Near the middle of this binding site sits a lone aspartate, a negative charge surrounded largely by aromatic and greasy side chains. A binder must answer that charge while covering the oily surface around it. The target is the Fibulin C-terminal Ig-like domain-containing protein from Osteoglossocephalai, possibly one domain of a longer protein. The binder is a nanobody, a single antibody domain that reaches its target mainly through three loops, CDR1, CDR2 and CDR3. Residues are numbered sequentially along each chain as shown.

Target sequence: MSRRRCERISCPNFMDCQNSPLRITYYQLSFQTNILIPAQIFRIGPSPAYSGDNIIISITRGNEENYFSTRKLNAFTGAVYLQRQVREPRDFLIDVEMKLLRQGTFTTFLARIYVFITTHSL
Starting binder sequence: QVQLVESGGGLVQAGDSLRLSCAASGRTSSIVAMGWFRQAPGKERERVASIFLPGDRTDYADSVKGRFTISRDNAKRTLYLQMNTLKPEDTAVYYCAAKILFRPLYWGQGTQVTVSS

Here is the predicted structure of the unmutated complex.
């Protein structure tokens, strides 16, 4: 079973979040071609989470063939799933965007994810 | 294209240390991950250690954790595997691998490591 990744995006200084154009974190995920579908491959949310926070998760790039989907697990956590079988080794580069609503203001975080589907996990 | 050349293999005794090197040439700026694999006779090639270049995040097979260290030198475009406290079970051909997005893994030719009791 290929490793799932979970990332909490910290925003400890509200003014820094507002003044940063985009916070990007890179991830590598590796899975074998025989992974059972649907597979939860990624989770994202604020760390720390505060009362009143709410998130919107979406895939904004790299999902033109609908291999992936998102689901909000709760107000603080979104998940990404691989929903179509990949029968031959293949790579994907997807952008998963989390918009965090905190105190009436949105902050956007980007996870840029390299997804490797192989016969040997790297 | 990327070419990978391993070196540093040899015959050593159990308990010894050895450092493998992998020189990368060609379109090395496109590499997103590198790693070391090994293959013992009659066995499948297995991952030993890997490094994801954004953030230099490393991962190790359980059998080598605490004994082996993967590292790299960006200026020399070289990947290293420091192997300490070697065991006869570590005997294998060691391969360097590199990953470019949307391409199959690139492999080196391998270097033999033999650990005698």
């Amino acid at each position: 079973m290929s490793r799932r990744r979970c990332e909490r995006i910290s925003c400890p200084n509200f003014m820094d979040c507002q003044n940063s154009p985009l916070r990007i974190t890179y991830y590598q995920l590796s899975f074998q071609t025989n992974i059972l579908i649907p597979a939860q491959i990624f989770r994202i949310g604020p760390s720390p989470a505060y009362s009143g926070d709410n998130i919107i998760i979406s895939i904004t790039r790299g999902n033109e063939e609908n291999y992936f989907s998102t689901r909000k697990l709760n107000a603080f956590t979104g998940a990404v799933y691989l929903q179509r079988q990949v029968r031959e080794p293949r790579d994907f580069l997807i952008d998963v965007e989390m918009k965090l609503l905190r105190q009436g203001t949105f902050t956007t975080f980007l996870a840029r994810i390299y997804v490797f589907i192989t016969t040997h996990s790297l | 294209q990327v070419q990978l050349v391993e070196s540093g293999g040899g015959l050593v005794q159990a308990g010894d240390s050895l450092r493998l090197s992998c020189a990368a040439s060609g379109r090395t700026s496109s590499i997103v991950a590198m790693g070391w694999f090994r293959q013992a006779p009659g066995k499948e090639r297995e991952r030993v250690a890997s490094i994801f270049l954004p953030g230099d995040r490393t991962d190790y097979a359980d059998s080598v954790k605490g004994r082996f260290t993967i590292s790299r030198d960006n200026a020399k475009r070289t990947l290293y595997l420091q192997m300490n406290t070697l065991k006869p079970e570590d005997t294998a051909v060691y391969y360097c691998a590199a990953k470019i997005l949307f391409r199959p893994l690139y492999w080196g030719q391998g270097t033999q490591v033999t650990v005698s009791s």

The aspartate is D91 of the target. It shares a strand with F92 and L93, near strand residues Y26, Y27, Q28, Y114 and F116, while S121 and L122 lie in a loop at the edge. In the starting model, the binder's K99 in CDR3 forms a salt bridge with D91 and also lies against F116 and L122. Next to it, L101 covers D91, L93 and Y114, and F102 reaches D91 with both its ring and a backbone hydrogen bond. From CDR2, F52 spreads over Y26, Y27, Q28 and Y114, with P54 against Y26. V32 in CDR1 meets Y114, and the binder's F37, R47 and L105 gather around L122.

Every structure here is computed, and so is every gain, loss or null result; none has been measured. Whether any of these designs really binds is unknown. Each variant below is compared with the baseline, the best design so far.

The variant T58A changes a CDR2 residue of the binder, and the replacement is predicted to be beneficial. T58 has no steady contact with the target, and neither does A58. Alanine is smaller and lacks threonine's hydroxyl, but the contacts don't explain the gain. T58A becomes the baseline.

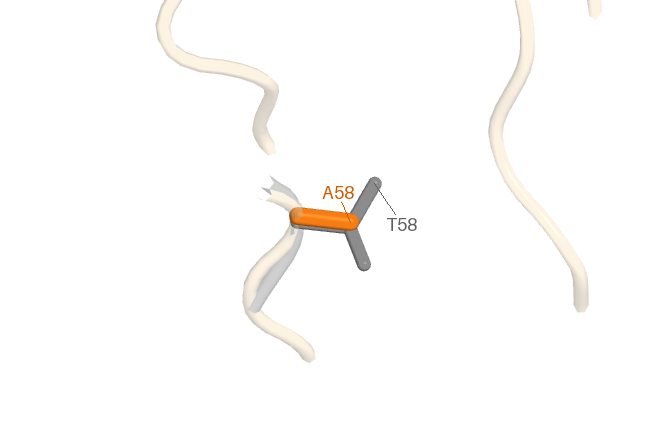
Close-up of T58A, with the old side chain in gray and the new one in orange; target residues are shown in blue in these close-ups, but none is close enough to be drawn here. Here and below, any dashes link polar atoms that lie close in one sampled model; the description keeps to bonds found in a majority of the models.

The next variant, A33V, is in CDR1. It too is predicted to be helpful. In the baseline, A33 only grazes the target's Q28 and L122; V33 makes firmer contact with Q28 and F116. The model also loses a salt bridge between the binder's D59 and the target's R3, so the change is not all gain. A likely reason for the net benefit is that valine's larger nonpolar side chain covers more of the surface beside F116. The baseline now carries A33V as well as T58A.

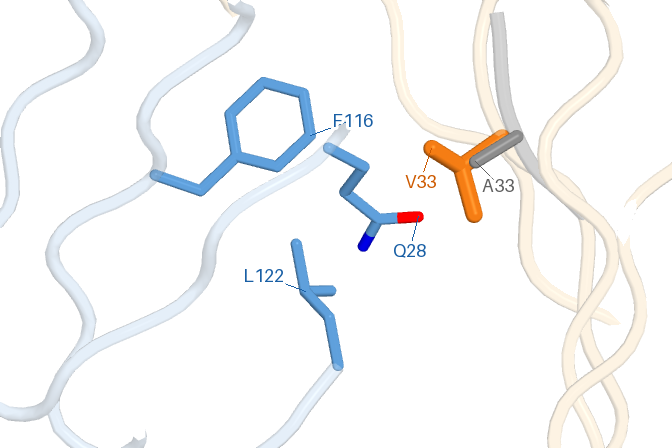
Close-up of A33V, with the target's Q28, F116 and L122 drawn.

F52V replaces the broad aromatic side chain in CDR2, and is predicted to be strongly deleterious. F52 lies across Y26, Y27, Q28 and Y114 of the target. V52 still touches Y26, Q28 and Y114 but loses Y27, and the modelled binding position moves. Valine is smaller and has no ring, so it probably cannot fill the space that phenylalanine covers. The baseline is unchanged.

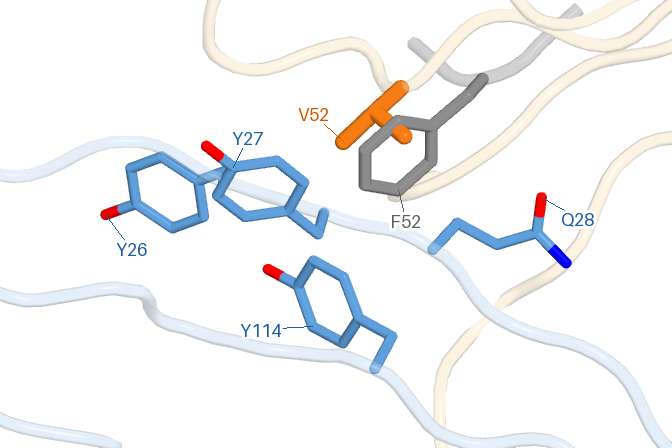
Close-up of F52V, with the target's Y26, Y27, Q28 and Y114 drawn.

With P54G, also in CDR2, the predicted effect is harmful, though not among the most severe. P54 rests against the target's Y26. Glycine has no side chain to do so; instead, the backbone of G54 forms a hydrogen bond to S10 of the target, and the binder settles in a different position. The new hydrogen bond does not appear to make up for the lost nonpolar contact. P54 stays in the baseline.

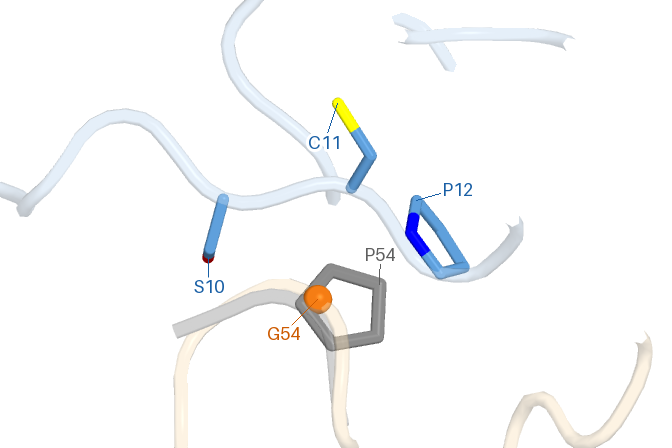
Close-up of P54G, with the old binder laid onto the new pose and the target's S10, C11 and P12 drawn.

V32Q puts a longer, polar side chain in CDR1, next to the position changed in A33V. The replacement is predicted to be highly deleterious. V32 lies against the target's Y114; Q32 keeps that contact and adds F116. Elsewhere, the binder's R57 gains a salt bridge with E7 and F102 reaches F92, but V33 loses F116 and F52 loses both Y26 and Y27. The position of the whole binder shifts. Glutamine's polar end probably suits this aromatic surface poorly, and the new contacts do not rescue the design. The baseline keeps V32.

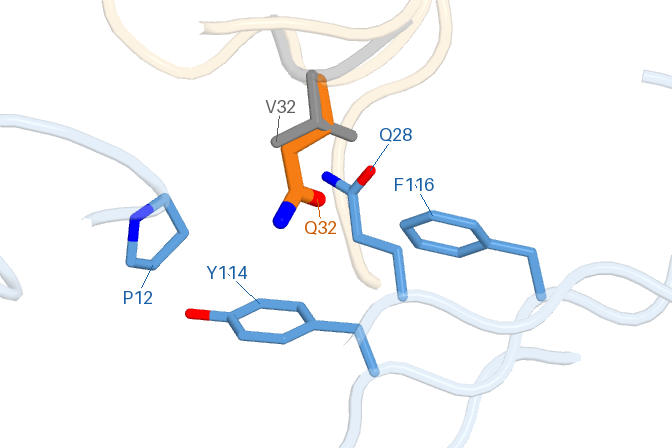
Close-up of V32Q, with the old binder laid onto the new pose and the target's P12, Q28, Y114 and F116 drawn.

In CDR3, I100F swaps a branched nonpolar side chain for a larger aromatic one. This is predicted to be neutral. Both I100 and F100 come only marginally near D91 of the target, despite sitting beside the important-looking K99 in sequence. The extra bulk probably matters little because the side chain has so little to do with the target. I100 is retained.

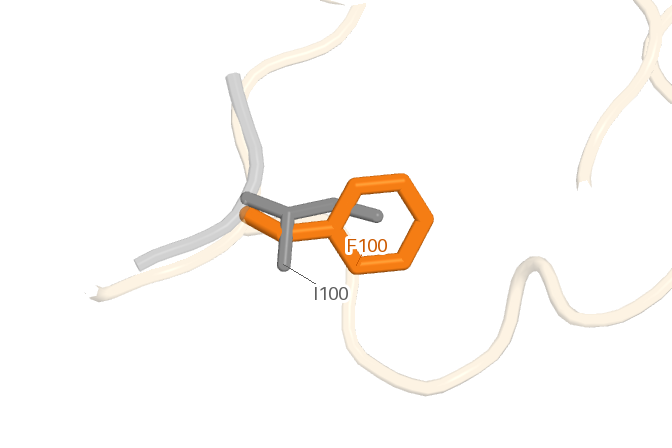
Close-up of I100F, with no target residue close enough to be drawn.

K99P removes the lysine that faces D91, and is predicted to be severely harmful. In the baseline, K99 forms a salt bridge with D91 and lies against F116. For P99, the model finds no placement reliable enough for its contacts to be read. Proline carries no charge, so it cannot replace the salt bridge, which is a plausible reason for the large loss. The baseline does not change.

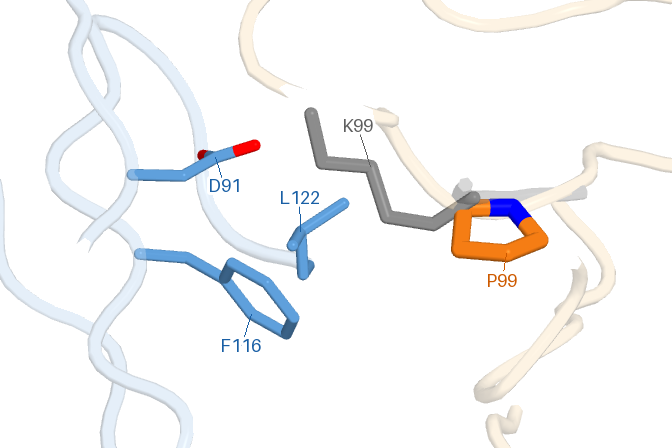
Close-up of K99P, with the variant laid onto the earlier design's pose and the target's D91, F116 and L122 drawn.

I100S returns to the neighboring CDR3 position, this time with a small, polar side chain. Its predicted effect is neutral. As with isoleucine, the serine has only a marginal contact with the target's D91. Large or small, greasy or polar, the side chains tried here make little predicted difference, probably because the position contributes little to the interface. I100 remains in the baseline.

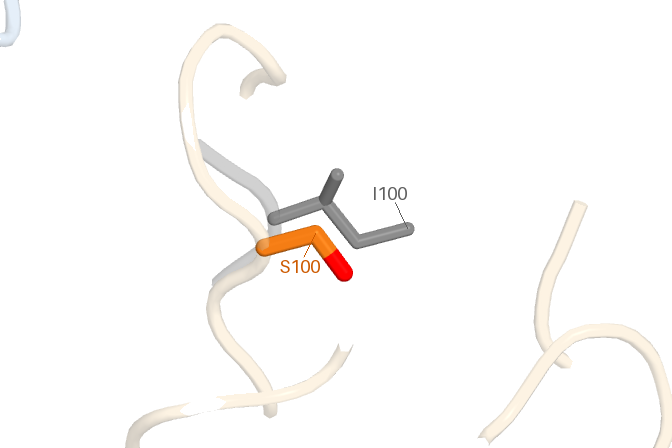
Close-up of I100S, with no target residue close enough to be drawn.

V32F keeps CDR1 position 32 nonpolar but makes it much larger and aromatic. The variant is predicted to be strongly harmful. V32 rests against the target's Y114, whereas the model with F32 gives no trustworthy arrangement from which to read new contacts. Since phenylalanine is nonpolar too, greasiness alone is not enough here; its added bulk may be hard to accommodate. The design continues with V32.

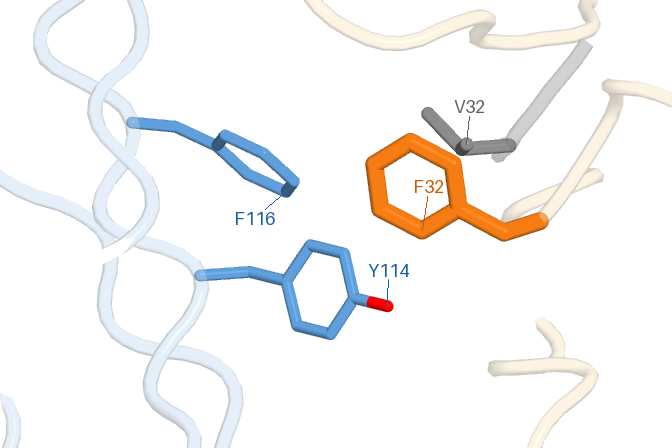
Close-up of V32F, with the target's Y114 and F116 drawn.

V33N tests a polar side chain at the CDR1 position where valine replaced alanine. It is predicted to be deleterious. V33 contacts the target's Q28 and F116; N33 instead forms a hydrogen bond to Q28 and no longer has the contact with F116. Asparagine is a sensible partner for glutamine, but the exchange probably gives up nonpolar cover that matters more. V33 stays.

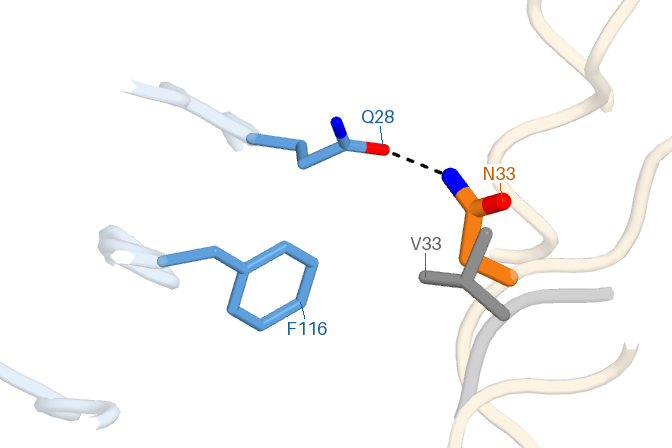
Close-up of V33N, with the target's Q28 and F116 drawn.

F52N places a small, polar side chain where F52 covers Y26, Y27, Q28 and Y114 of the target. The replacement is predicted to be highly deleterious. The model does not settle on a dependable placement, so no contacts can be assigned to N52. Asparagine has neither the size nor the aromatic ring of phenylalanine, which probably leaves this patch poorly covered. F52 is kept.

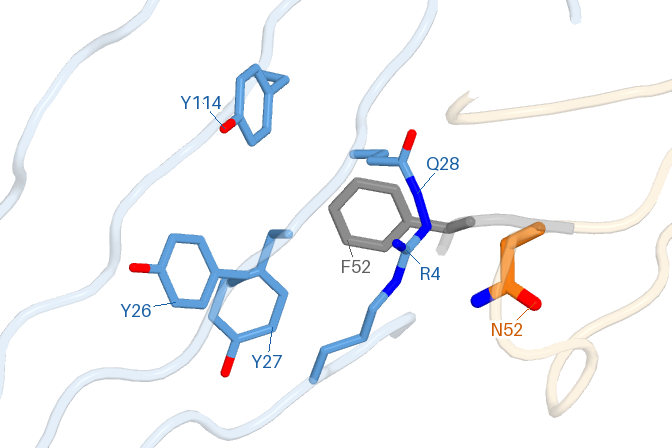
Close-up of F52N, with the target's R4, Y26, Y27, Q28 and Y114 drawn.

R57T exchanges a positively charged CDR2 side chain for a smaller, uncharged one, and is predicted to be helpful. In the starting model, R57 hydrogen-bonds to the backbone of the target's Y26 but also sits near R5, which carries the same charge. In the current baseline it has no steady contact, and T57 has none either. Nearby, the binder's P54 gains contact with Y114. Removing a positive charge from the neighborhood of R5 may ease repulsion, though the contacts do not prove it. R57T joins T58A and A33V in the baseline.

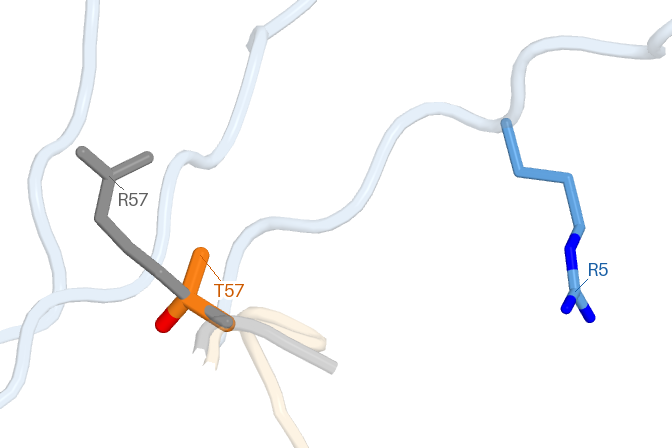
Close-up of R57T, with the target's R5 drawn.

P54G is now tried again, in the new baseline, where P54 lies against both Y26 and Y114 of the target. It is again predicted to be harmful. G54 has no steady contact, and the binding position shifts: V32 gains F116, while V33 gains Q28 but loses F116. Lacking a side chain, glycine probably cannot supply the nonpolar cover that proline gives. The baseline keeps P54.

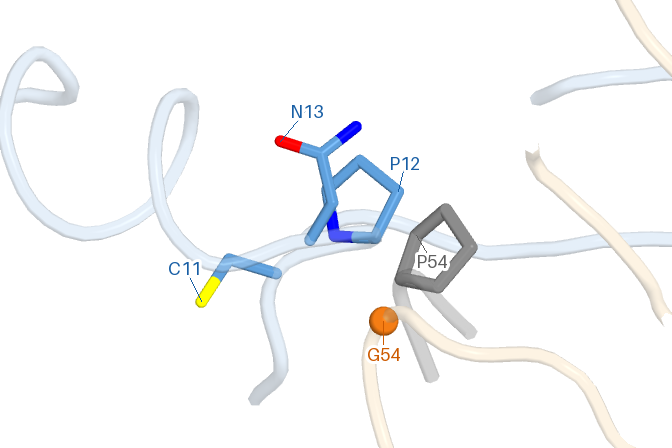
Close-up of P54G in the later baseline, with the old binder laid onto the new pose and the target's C11, P12 and N13 drawn.

F52Y is the gentlest replacement tried at this CDR2 position, since tyrosine keeps the aromatic ring and adds only a hydroxyl. Even so, it is predicted to be severely deleterious. F52 touches Y26, Y27, Q28 and Y114 of the target, but the model offers no reliable placement for Y52. The added polar group may not fit well at this closely covered spot. Phenylalanine remains.

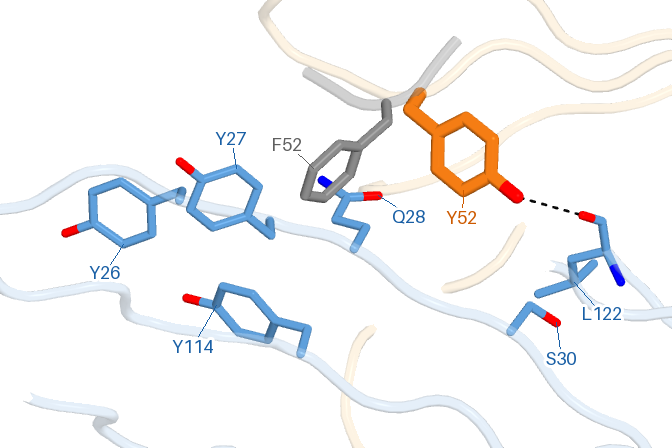
Close-up of F52Y, with the target's Y26, Y27, Q28, S30, Y114 and L122 drawn.

K99H asks whether another basic residue can stand in for lysine in CDR3. The variant is predicted to be strongly deleterious. K99 pairs with D91 and lies against F116 of the target; with H99, the modelled complex is too uncertain to show what replaces those contacts. Histidine is shorter than lysine and mostly uncharged near neutral pH, so it is probably a weaker answer to the aspartate. K99 stays in place.

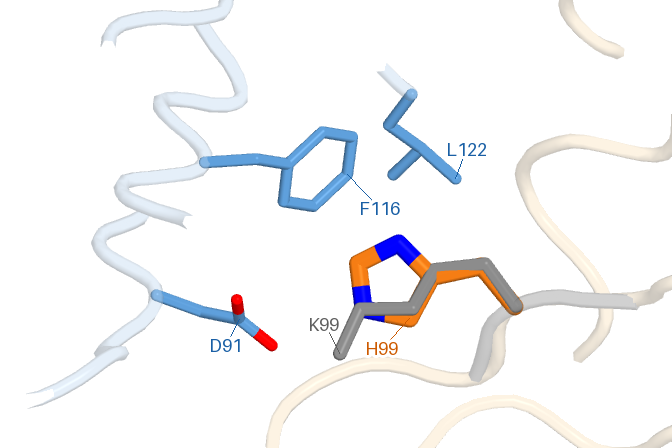
Close-up of K99H, with the variant laid onto the earlier design's pose and the target's D91, F116 and L122 drawn.

R103N removes a positive charge from another part of CDR3. Here the replacement is predicted to be harmless, with no clear gain. R103 is only at the fringe of contact with the target's D91, and N103 is no closer. The charge at 103 probably adds little because it does not engage the aspartate firmly, as K99 does. The baseline keeps R103.

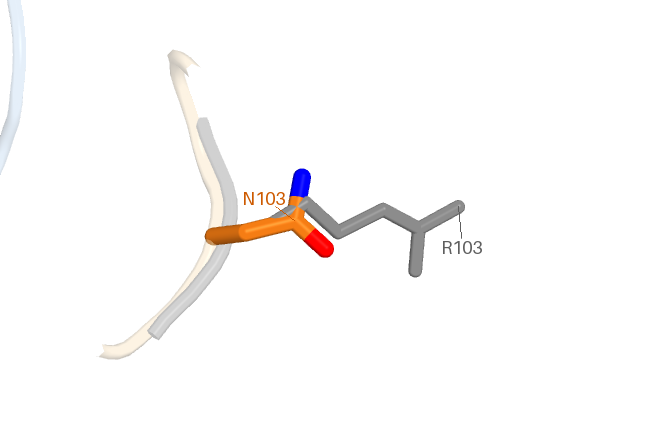
Close-up of R103N, with no target residue close enough to be drawn.

The overall best design is therefore the baseline carrying T58A, A33V and R57T, with a large predicted improvement over the starting binder.

Final binder sequence: QVQLVESGGGLVQAGDSLRLSCAASGRTSSIVVMGWFRQAPGKERERVASIFLPGDTADYADSVKGRFTISRDNAKRTLYLQMNTLKPEDTAVYYCAAKILFRPLYWGQGTQVTVSS

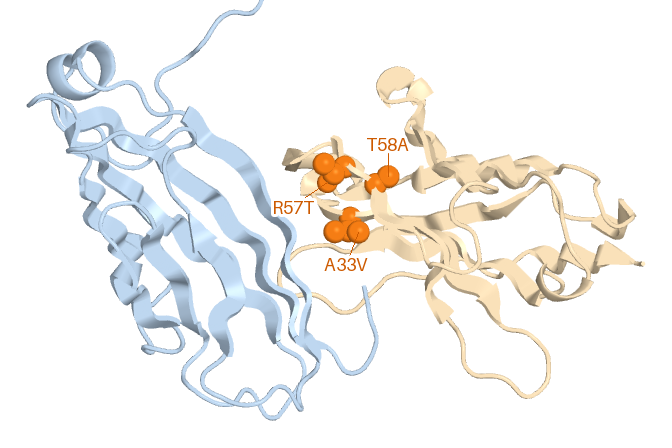
The whole final complex, with the target in pale blue, the binder in pale orange, and the side chains that differ from the start as orange spheres.

The predictions favor a binder that meets D91 with a long, positively charged side chain. Lysine at 99 does this while also touching F116, and neither proline nor histidine is an adequate substitute. Being near the aspartate is not enough: positions 100 and 103 only graze it, and the replacements tried there change little.

The aromatic patch formed by Y26, Y27 and Y114, together with Q28, favors phenylalanine at 52. Valine, asparagine and even tyrosine are all predicted to be much worse, so this position seems to need both a full ring and a nonpolar edge. Proline at 54 supports it against Y26 and Y114, and glycine is worse in both baselines tested.

In CDR1, the predictions favor valine at both 32 and 33. At 32, avoid the polar glutamine and the bulky phenylalanine. At 33, valine does better than the smaller alanine or the polar asparagine, even though asparagine can hydrogen-bond to Q28.

L101, F102 and L105 also line the final interface, as does R47 against L122, but they were not varied, so their importance is inferred from contacts alone. At the CDR2 edge, the uncharged threonine at 57 is favored over arginine, perhaps because R5 lies nearby. Alanine at 58 is favored too, for reasons the contacts leave open.